User: A loop methionine on bacterial polyisoprenoid-binding protein lies against two helices of this 68-residue minibinder.

The target: MTDSRTATTTWNIDPAHSAIEFAVKHMMFTTAKGRFQDFSGAITLDEGNLANSTVDVTIKPASIDTQSDDRDSHLRSADFFDAENFPEATFHATSVESAGGDDLRITGDLTIKGVTQPVVLDAAFQGRGANPWGQEVIGYEAKTSFSRKAFGLAWNQALESGGVLVSDEVKLNLEIQAGLAG

The starting binder: SNEKEIAKFREVAEDIQEIFRKLKESGKYSILRYMVADFREVAREVAEEVGNPELFEEQMEKVAEILQ

The two are predicted to dock like this:
């Protein structure tokens, strides 16, 4: 029982039923999409006082999947994520606020390649229930955007000038299912 | 109109193809390979959107000249 004398529960993100996807404008005319396949995290939820809630997520950039082996290898390399030297990107929530109804605004520190920038997640509670094994699960959807160049994710400025290959704005979409810990 | 979109695409395609030449000259063949594949898909999508299959063939001929 998670509420024996507190309103705080901890929920572990289930990567098998969650997705972290990104989108960028590609060659000015289309949207390119990818996902990260390896991530973990926890949500500490205080339903009586959302300001006490926490969110911590770790993503392994080496798990990037754009359905192109050559592109994924280039993105993992020192030209881009440098995943060997920066094996983890992290998000740590600094503020969790209600935005009305099931909507939440989550502000936090996103760290990629050793650079930390604040981002705002527009999140929405999607539901709560039990899985077939009796474990309680919750669902959230979240969206944000950020500047990839602000994190040093720009492998060759001479080639990327003008943004013709890939936009600076990255749109991030998260579908999160988390199970009650304990 | 489609004519305006086609003209804009050709302008962007020339910039991308110059990047391909620089990648080839610098020996970045694996990067060139995936960017050419990406451009092929973009050109296919644009040509379908504007109803101009000759645009796709035109761009593939230009890419082939770069890669030879």
């Amino acid at each position: 029982m998670t509420d024996s004398r507190t309103a705080t529960t901890t929920w572990n993100i289930d990567p098998a039923h969650s997705a972290i996807e990104f989108a960028v404008k590609h060659m000015m005319f289309t949207t390119a999409k990818g996902r990260f396949q390896d991530f973990s995290g926890a949500i500490t939820l205080d339903e009586g006082n959302l300001a006490n809630s926490t969110v911590d997520v770790t993503i392994k950039p080496a798990s990037i999947d754009t359905q192109s082996d050559d592109r994924d290898s280039h993105l993992r390399s020192a030209d881009f994520f440098d995943a060997e030297n920066f094996p983890e990107a992290t998000f740590h929530a600094t503020s969790v606020e209600s935005a009305g109804g099931d909507d939440l605004r989550i502000t936090g520190d996103l760290t990629i390649k050793g650079v930390t920038q604040p981002v705002v997640l527009d999140a929405a509670f999607q539901g709560r229930g039990a899985n077939p094994w009796g474990q309680e699960v919750i669902g959230y959807e979240a969206k944000t955007s950020f500047s990839r160049k602000a994190f040093g994710l720009a492998w060759n400025q001479a080639l990327e000038s003008g943004g013709v290959l890939v936009s600076d704005e990255v749109k991030l979409n998260l579908e999160i299912q988390a199970g009650l810990a304990g | 109109s489609n004519e305006k979109e086609i003209a804009k695409f050709r302008e962007v395609a020339e910039d991308i193809q110059e990047i391909f030449r620089k990648l080839k000259e610098s020996g970045k063949y694996s990067i060139l390979r995936y960017m050419v594949a990406d451009f092929r898909e973009v050109a296919r999508e644009v040509a379908e959107e504007v109803g101009n299959p000759e645009l796709f063939e035109e761009q593939m001929e230009k890419v082939a000249e770069i890669l030879q």

How do they meet?

Expert: Every structure and outcome here is a computed prediction, with no experiment behind it. That methionine, M27, joins M28, F29, W155 and L165 in a hydrophobic surface, beside polar H26, D70, R71 and H74. Names like these mean target residues, while positions refer to the binder. Each design is made from the incumbent, the best so far, and compared with it.

User: Take I to V at position 31, Y to Q at 34, V to L at 42 and E to R at 45. The originals touch H74, W155, D70, R71, M27 and T30. Does this improve binding, or is it a liability?

Expert: It's a large predicted liability, with no reliable placement of the binder. Losing tyrosine's packing and hydrogen bond to H74 may contribute.

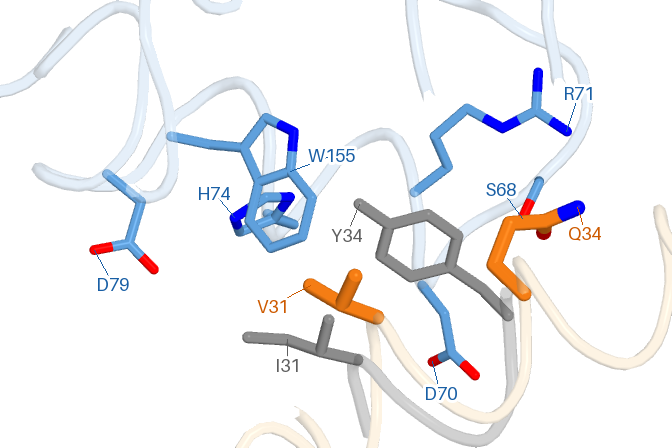
Y to Q at 34 and I to V at 31 near H74, with old side chains gray, new ones orange and target residues blue. Dashes in these pictures mark polar contacts in a single prediction; some don't hold up in repeat predictions, and the text doesn't count them.

User: Next come V to W at position 12, I to L at 16, S to Y at 30 and M to I at 35. Serine grazes D70, and the others cover the hydrophobic surface. Is the effect on affinity positive, negative or null?

Expert: Negative, as modelled. Tryptophan reaches V164 and tyrosine meets H74, but positions 42 and 46 lose T30 and F29 respectively. Added bulk may shift the helices.

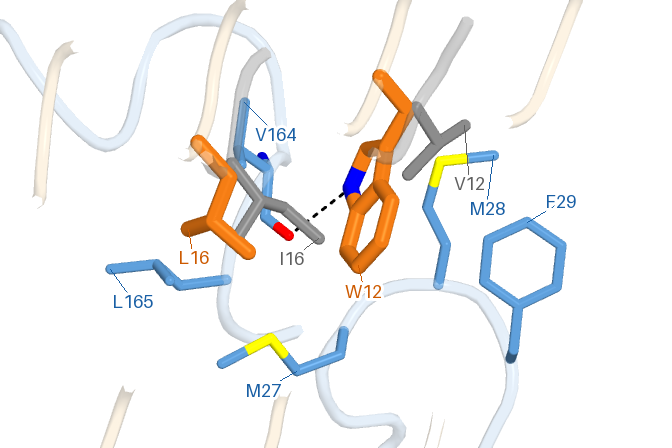
V to W at 12 and I to L at 16, near M27, F29 and V164.

User: Do K to H at position 8 and E to K at 18 damage the interface? The old lysine skims F29, and glutamate has no steady partner.

Expert: No, predicted binding benefits, making this the incumbent. Histidine rests on F29, lysine forms a salt bridge with E160, and aspartate 15 of the binder hydrogen-bonds to E160's backbone. These gains plausibly outweigh some lost hydrophobic packing.

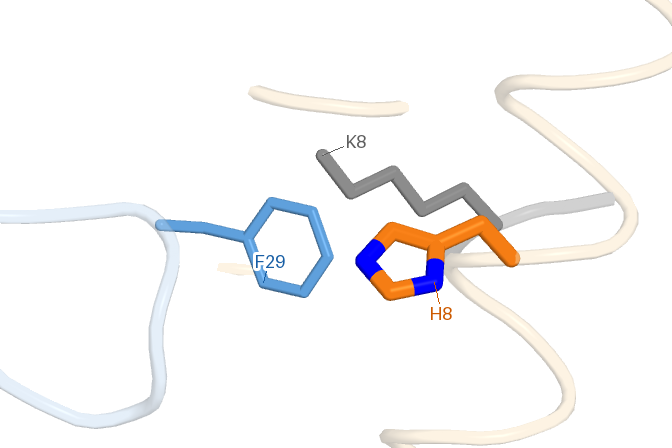
K to H at 8, beside F29.

User: Is L to F at position 23 with S to G at 30 a downgrade? Leucine now lacks steady contact, and serine brushes D70.

Expert: No, a predicted upgrade, and both are kept. Phenylalanine meets W155 and Q157, and the lysine at 22 hydrogen-bonds to Q157. The ring may fill a gap, though glycine, still just brushing D70, could contribute.

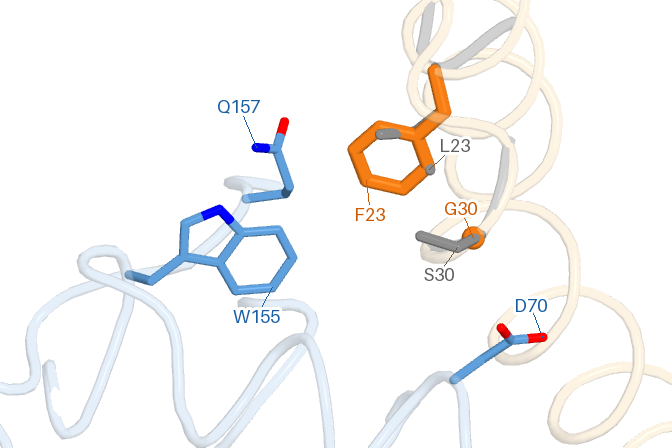
L to F at 23 and S to G at 30, with W155, Q157 and D70.

User: Consider I to Y at position 16, M to Y at 35, D to I at 38 and V to Y at 42. All the originals touch M27, and aspartate also pairs with H26 and R71. Improvement or liability?

Expert: A severe liability in the prediction, which finds no dependable arrangement. The rings probably crowd M27, and isoleucine cannot replace aspartate's polar bonds.

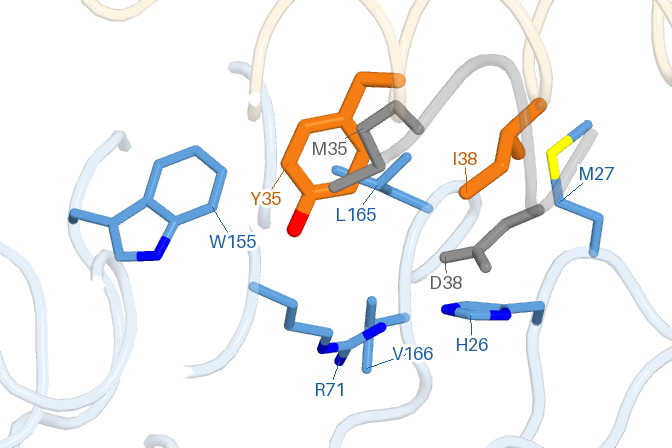
M to Y at 35 and D to I at 38, near H26, M27 and R71.

User: What is the effect of M to L at position 35 and A to R at 37? Methionine contacts M27, W155 and L165, while alanine has no regular partner.

Expert: About null for computed affinity, so the incumbent stays. Leucine keeps M27 and L165, apparently an adequate substitute, and arginine hydrogen-bonds to Q67's backbone without evident gain.

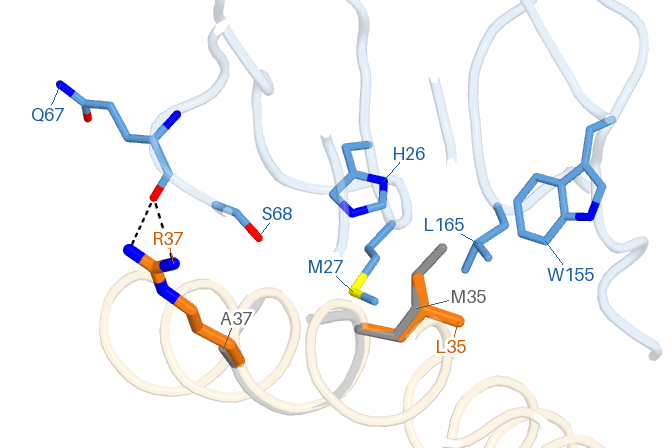
M to L at 35 and A to R at 37, with M27, L165 and Q67.

User: Do I to K at position 31 and M to F at 35 do damage? Isoleucine lies on H74, and methionine in that same hydrophobic patch.

Expert: Yes, modelled binding suffers greatly, although lysine pairs with D79 and phenylalanine adds H26 and V166. The ring may be too bulky, or the charge costly to bury.

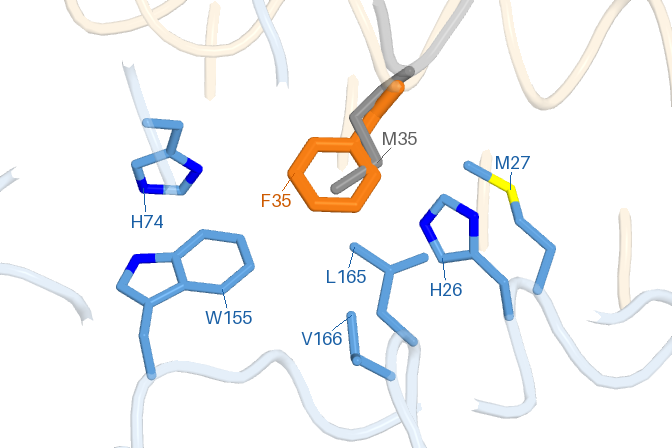
M to F at 35, among M27, W155 and L165.

User: Is V to M at position 12 with K to F at 22 a downgrade? Valine touches M28 and F29, and lysine bonds to Q157.

Expert: Yes, a predicted downgrade. Phenylalanine cannot make that hydrogen bond. Methionine keeps valine's partners, but positions 8 and 46 lose F29, suggesting crowding.

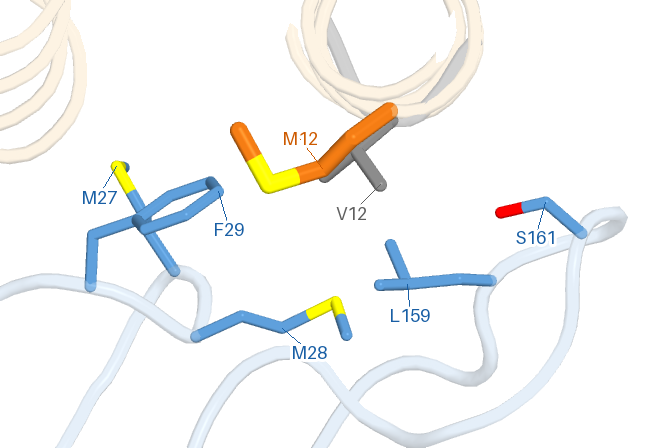
V to M at 12, beside M28 and F29.

User: Do V to L at position 12 and Y to F at 34 improve binding? Valine sits on M28 and F29, and tyrosine on D70, R71 and H74.

Expert: They are a computed liability. Both keep their packing partners, but the H74 hydrogen bond disappears with the hydroxyl, and position 8 loses F29. Either could matter.

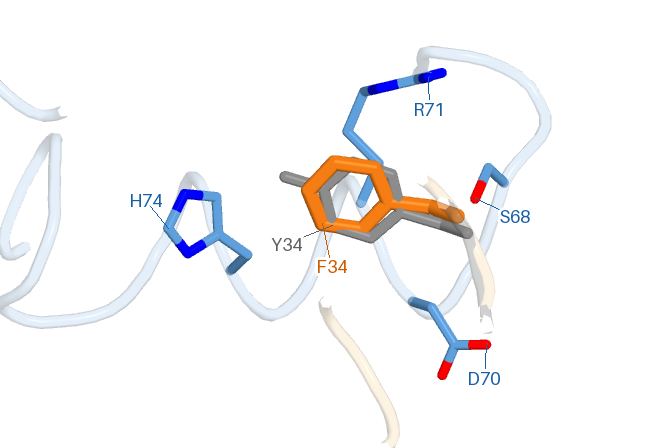
Y to F at 34, near D70, R71 and H74.

User: Now take E to M at position 11, V to W at 12, D to K at 38 and F to W at 39. The originals contact S161, H26 through F29, and R71. Positive, negative or null?

Expert: Strongly negative, as predicted, with no trustworthy complex. Lysine may repel R71, and the tryptophans may not fit.

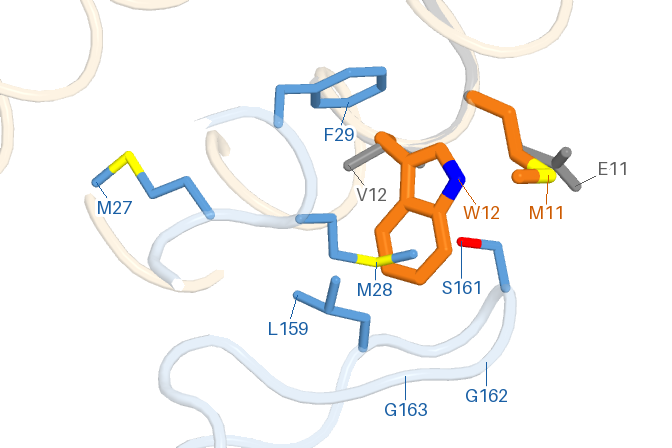
V to W at 12 and E to M at 11, overlaid on the incumbent's pose near F29 and S161.

User: Do I to A at position 19 and Y to Q at 34 harm the interface? Isoleucine touches Q157, and tyrosine bonds to H74.

Expert: Yes, expected binding falls sharply, and the binder's placement is uncertain. Both designs with glutamine at 34 fare this way, suggesting the tyrosine matters, though neither isolates it.

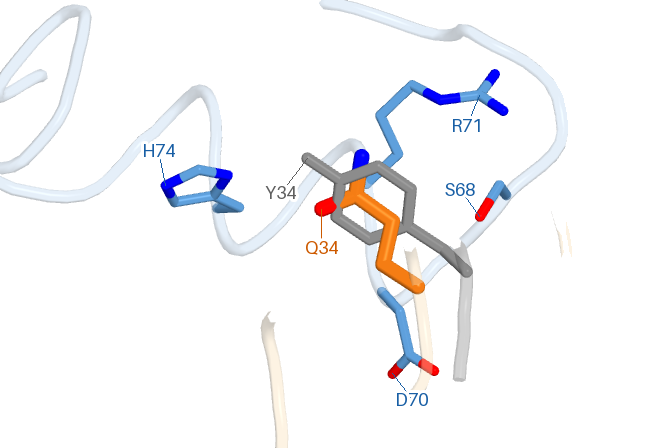
Y to Q at 34, beside D70, R71 and H74.

User: Should G to R at position 30 with M to Y at 35 count as a downgrade? Glycine hardly reaches D70, and methionine meets M27, W155 and L165.

Expert: Yes, a steep predicted downgrade, despite arginine bonding to D70 and S73 and tyrosine adding H26. Again, an aromatic ring at 35 seems to fit poorly.

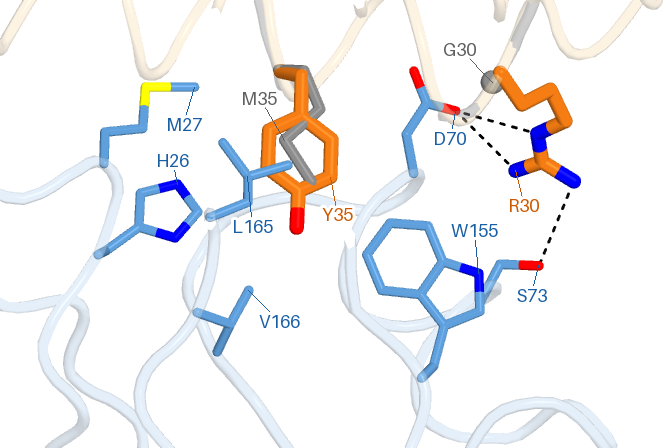
M to Y at 35 and G to R at 30, with M27, W155 and D70.

User: Are D to K at position 15 and K to E at 18 an improvement or a liability? Aspartate hydrogen-bonds to E160 and S161, and lysine pairs with E160.

Expert: A major modelled liability. The new lysine touches V164 instead, and glutamate finds no lasting partner. Net charge is unchanged, so this loop probably needs precisely placed groups.

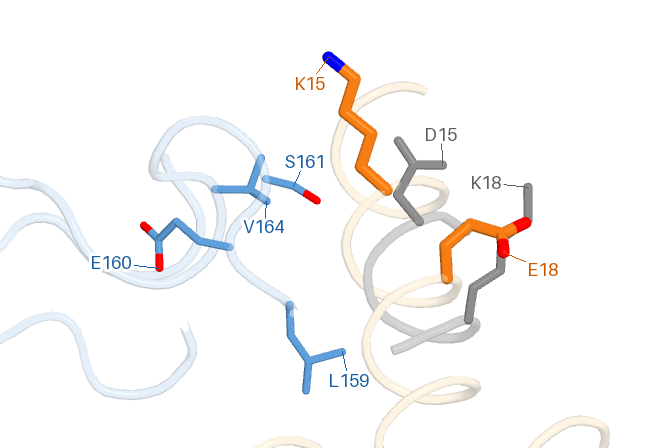
D to K at 15 and K to E at 18, near E160 and S161.

User: What about E to A at position 3, M to L at 35, V to L at 42 and V to I at 46? Glutamate has no steady contact, methionine occupies its patch, and both valines touch F29, with 42 also on M27 and T30. Positive, negative or null?

Expert: Positive for predicted affinity, and this becomes the incumbent. Position 35 meets M27 and L165, 42 meets M27 and F29, and 46 keeps F29, while alanine stays clear. Slightly larger side chains may fit F29 more snugly, but no mutation is isolated.

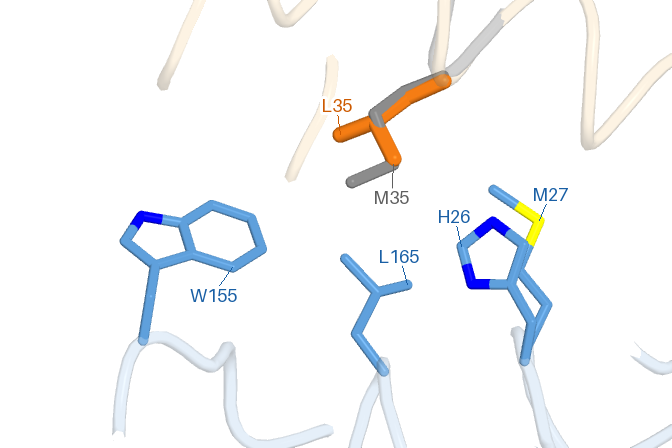
M to L at 35, near M27 and L165.

User: Is there damage from F to L at position 9, E to K at 11, D to I at 38 and F to L at 39? The phenylalanines touch F29 and M27, glutamate touches S161, and aspartate bonds to H26 and R71.

Expert: Yes, computed binding suffers badly, with no convincing pose. Every design replacing that aspartate does likewise, always alongside other mutations.

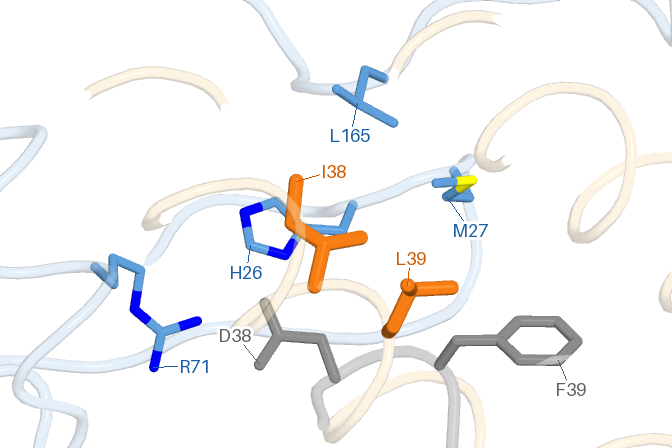
D to I at 38 and F to L at 39, near H26, M27 and R71.

User: Is L to V at position 35 with F to M at 39 a downgrade? Both originals touch M27, and leucine also reaches L165.

Expert: Yes, a large predicted one. Both still meet M27, but valine loses L165. It may be too short, and losing the neighboring ring may loosen the packing.

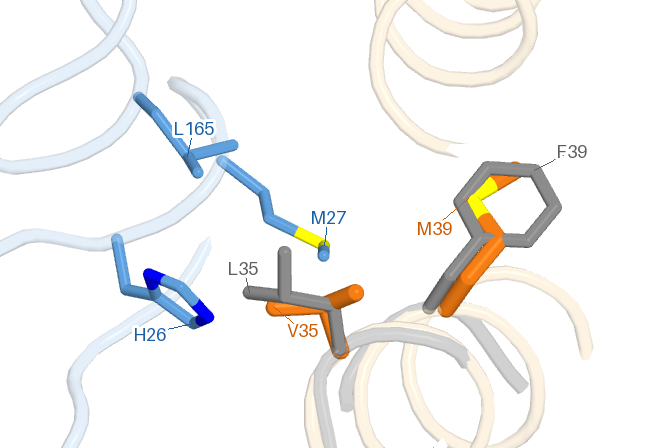
L to V at 35 and F to M at 39, with M27 and L165.

User: Which design is best overall?

Expert: The one carrying K to H at position 8, E to K at 18, L to F at 23, S to G at 30, E to A at 3, M to L at 35, V to L at 42 and V to I at 46. Its predicted binding is far better than the start's, with a confidently modelled interface.

Its sequence: SNAKEIAHFREVAEDIQKIFRKFKESGKYGILRYLVADFRELAREIAEEVGNPELFEEQMEKVAEILQ

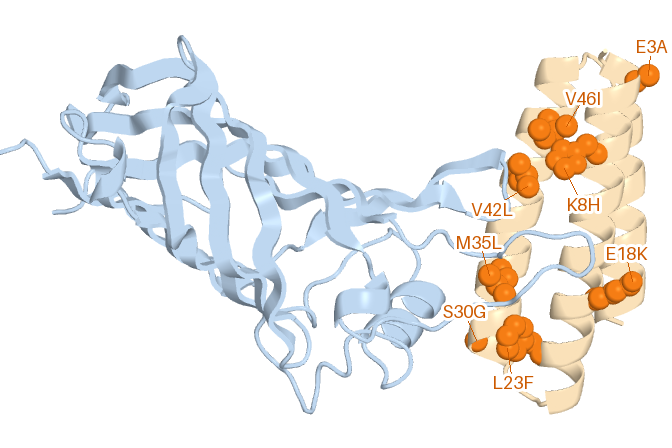
The final complex, with the target pale blue, the binder pale orange and mutated side chains as orange spheres.

User: What does this target want from a binder?

Expert: The predictions favor closely fitted hydrophobic residues around M27 and F29: valine at 12, leucine or methionine at 35, phenylalanine at 9 and 39, leucine at 42 and isoleucine at 46, with histidine at 8 alongside. They also favor phenylalanine at 23 against W155.

The preferred polar partners are tyrosine at 34 for H74, aspartate at 38 for H26 and R71, and aspartate at 15 with lysines at 18 and 22 for the loop from Q157 to S161.

Since the mutations come in groups, these preferences are inferences. They argue against aromatic or beta-branched residues at 35, extra bulk at 12, and removing or reversing those polar partners.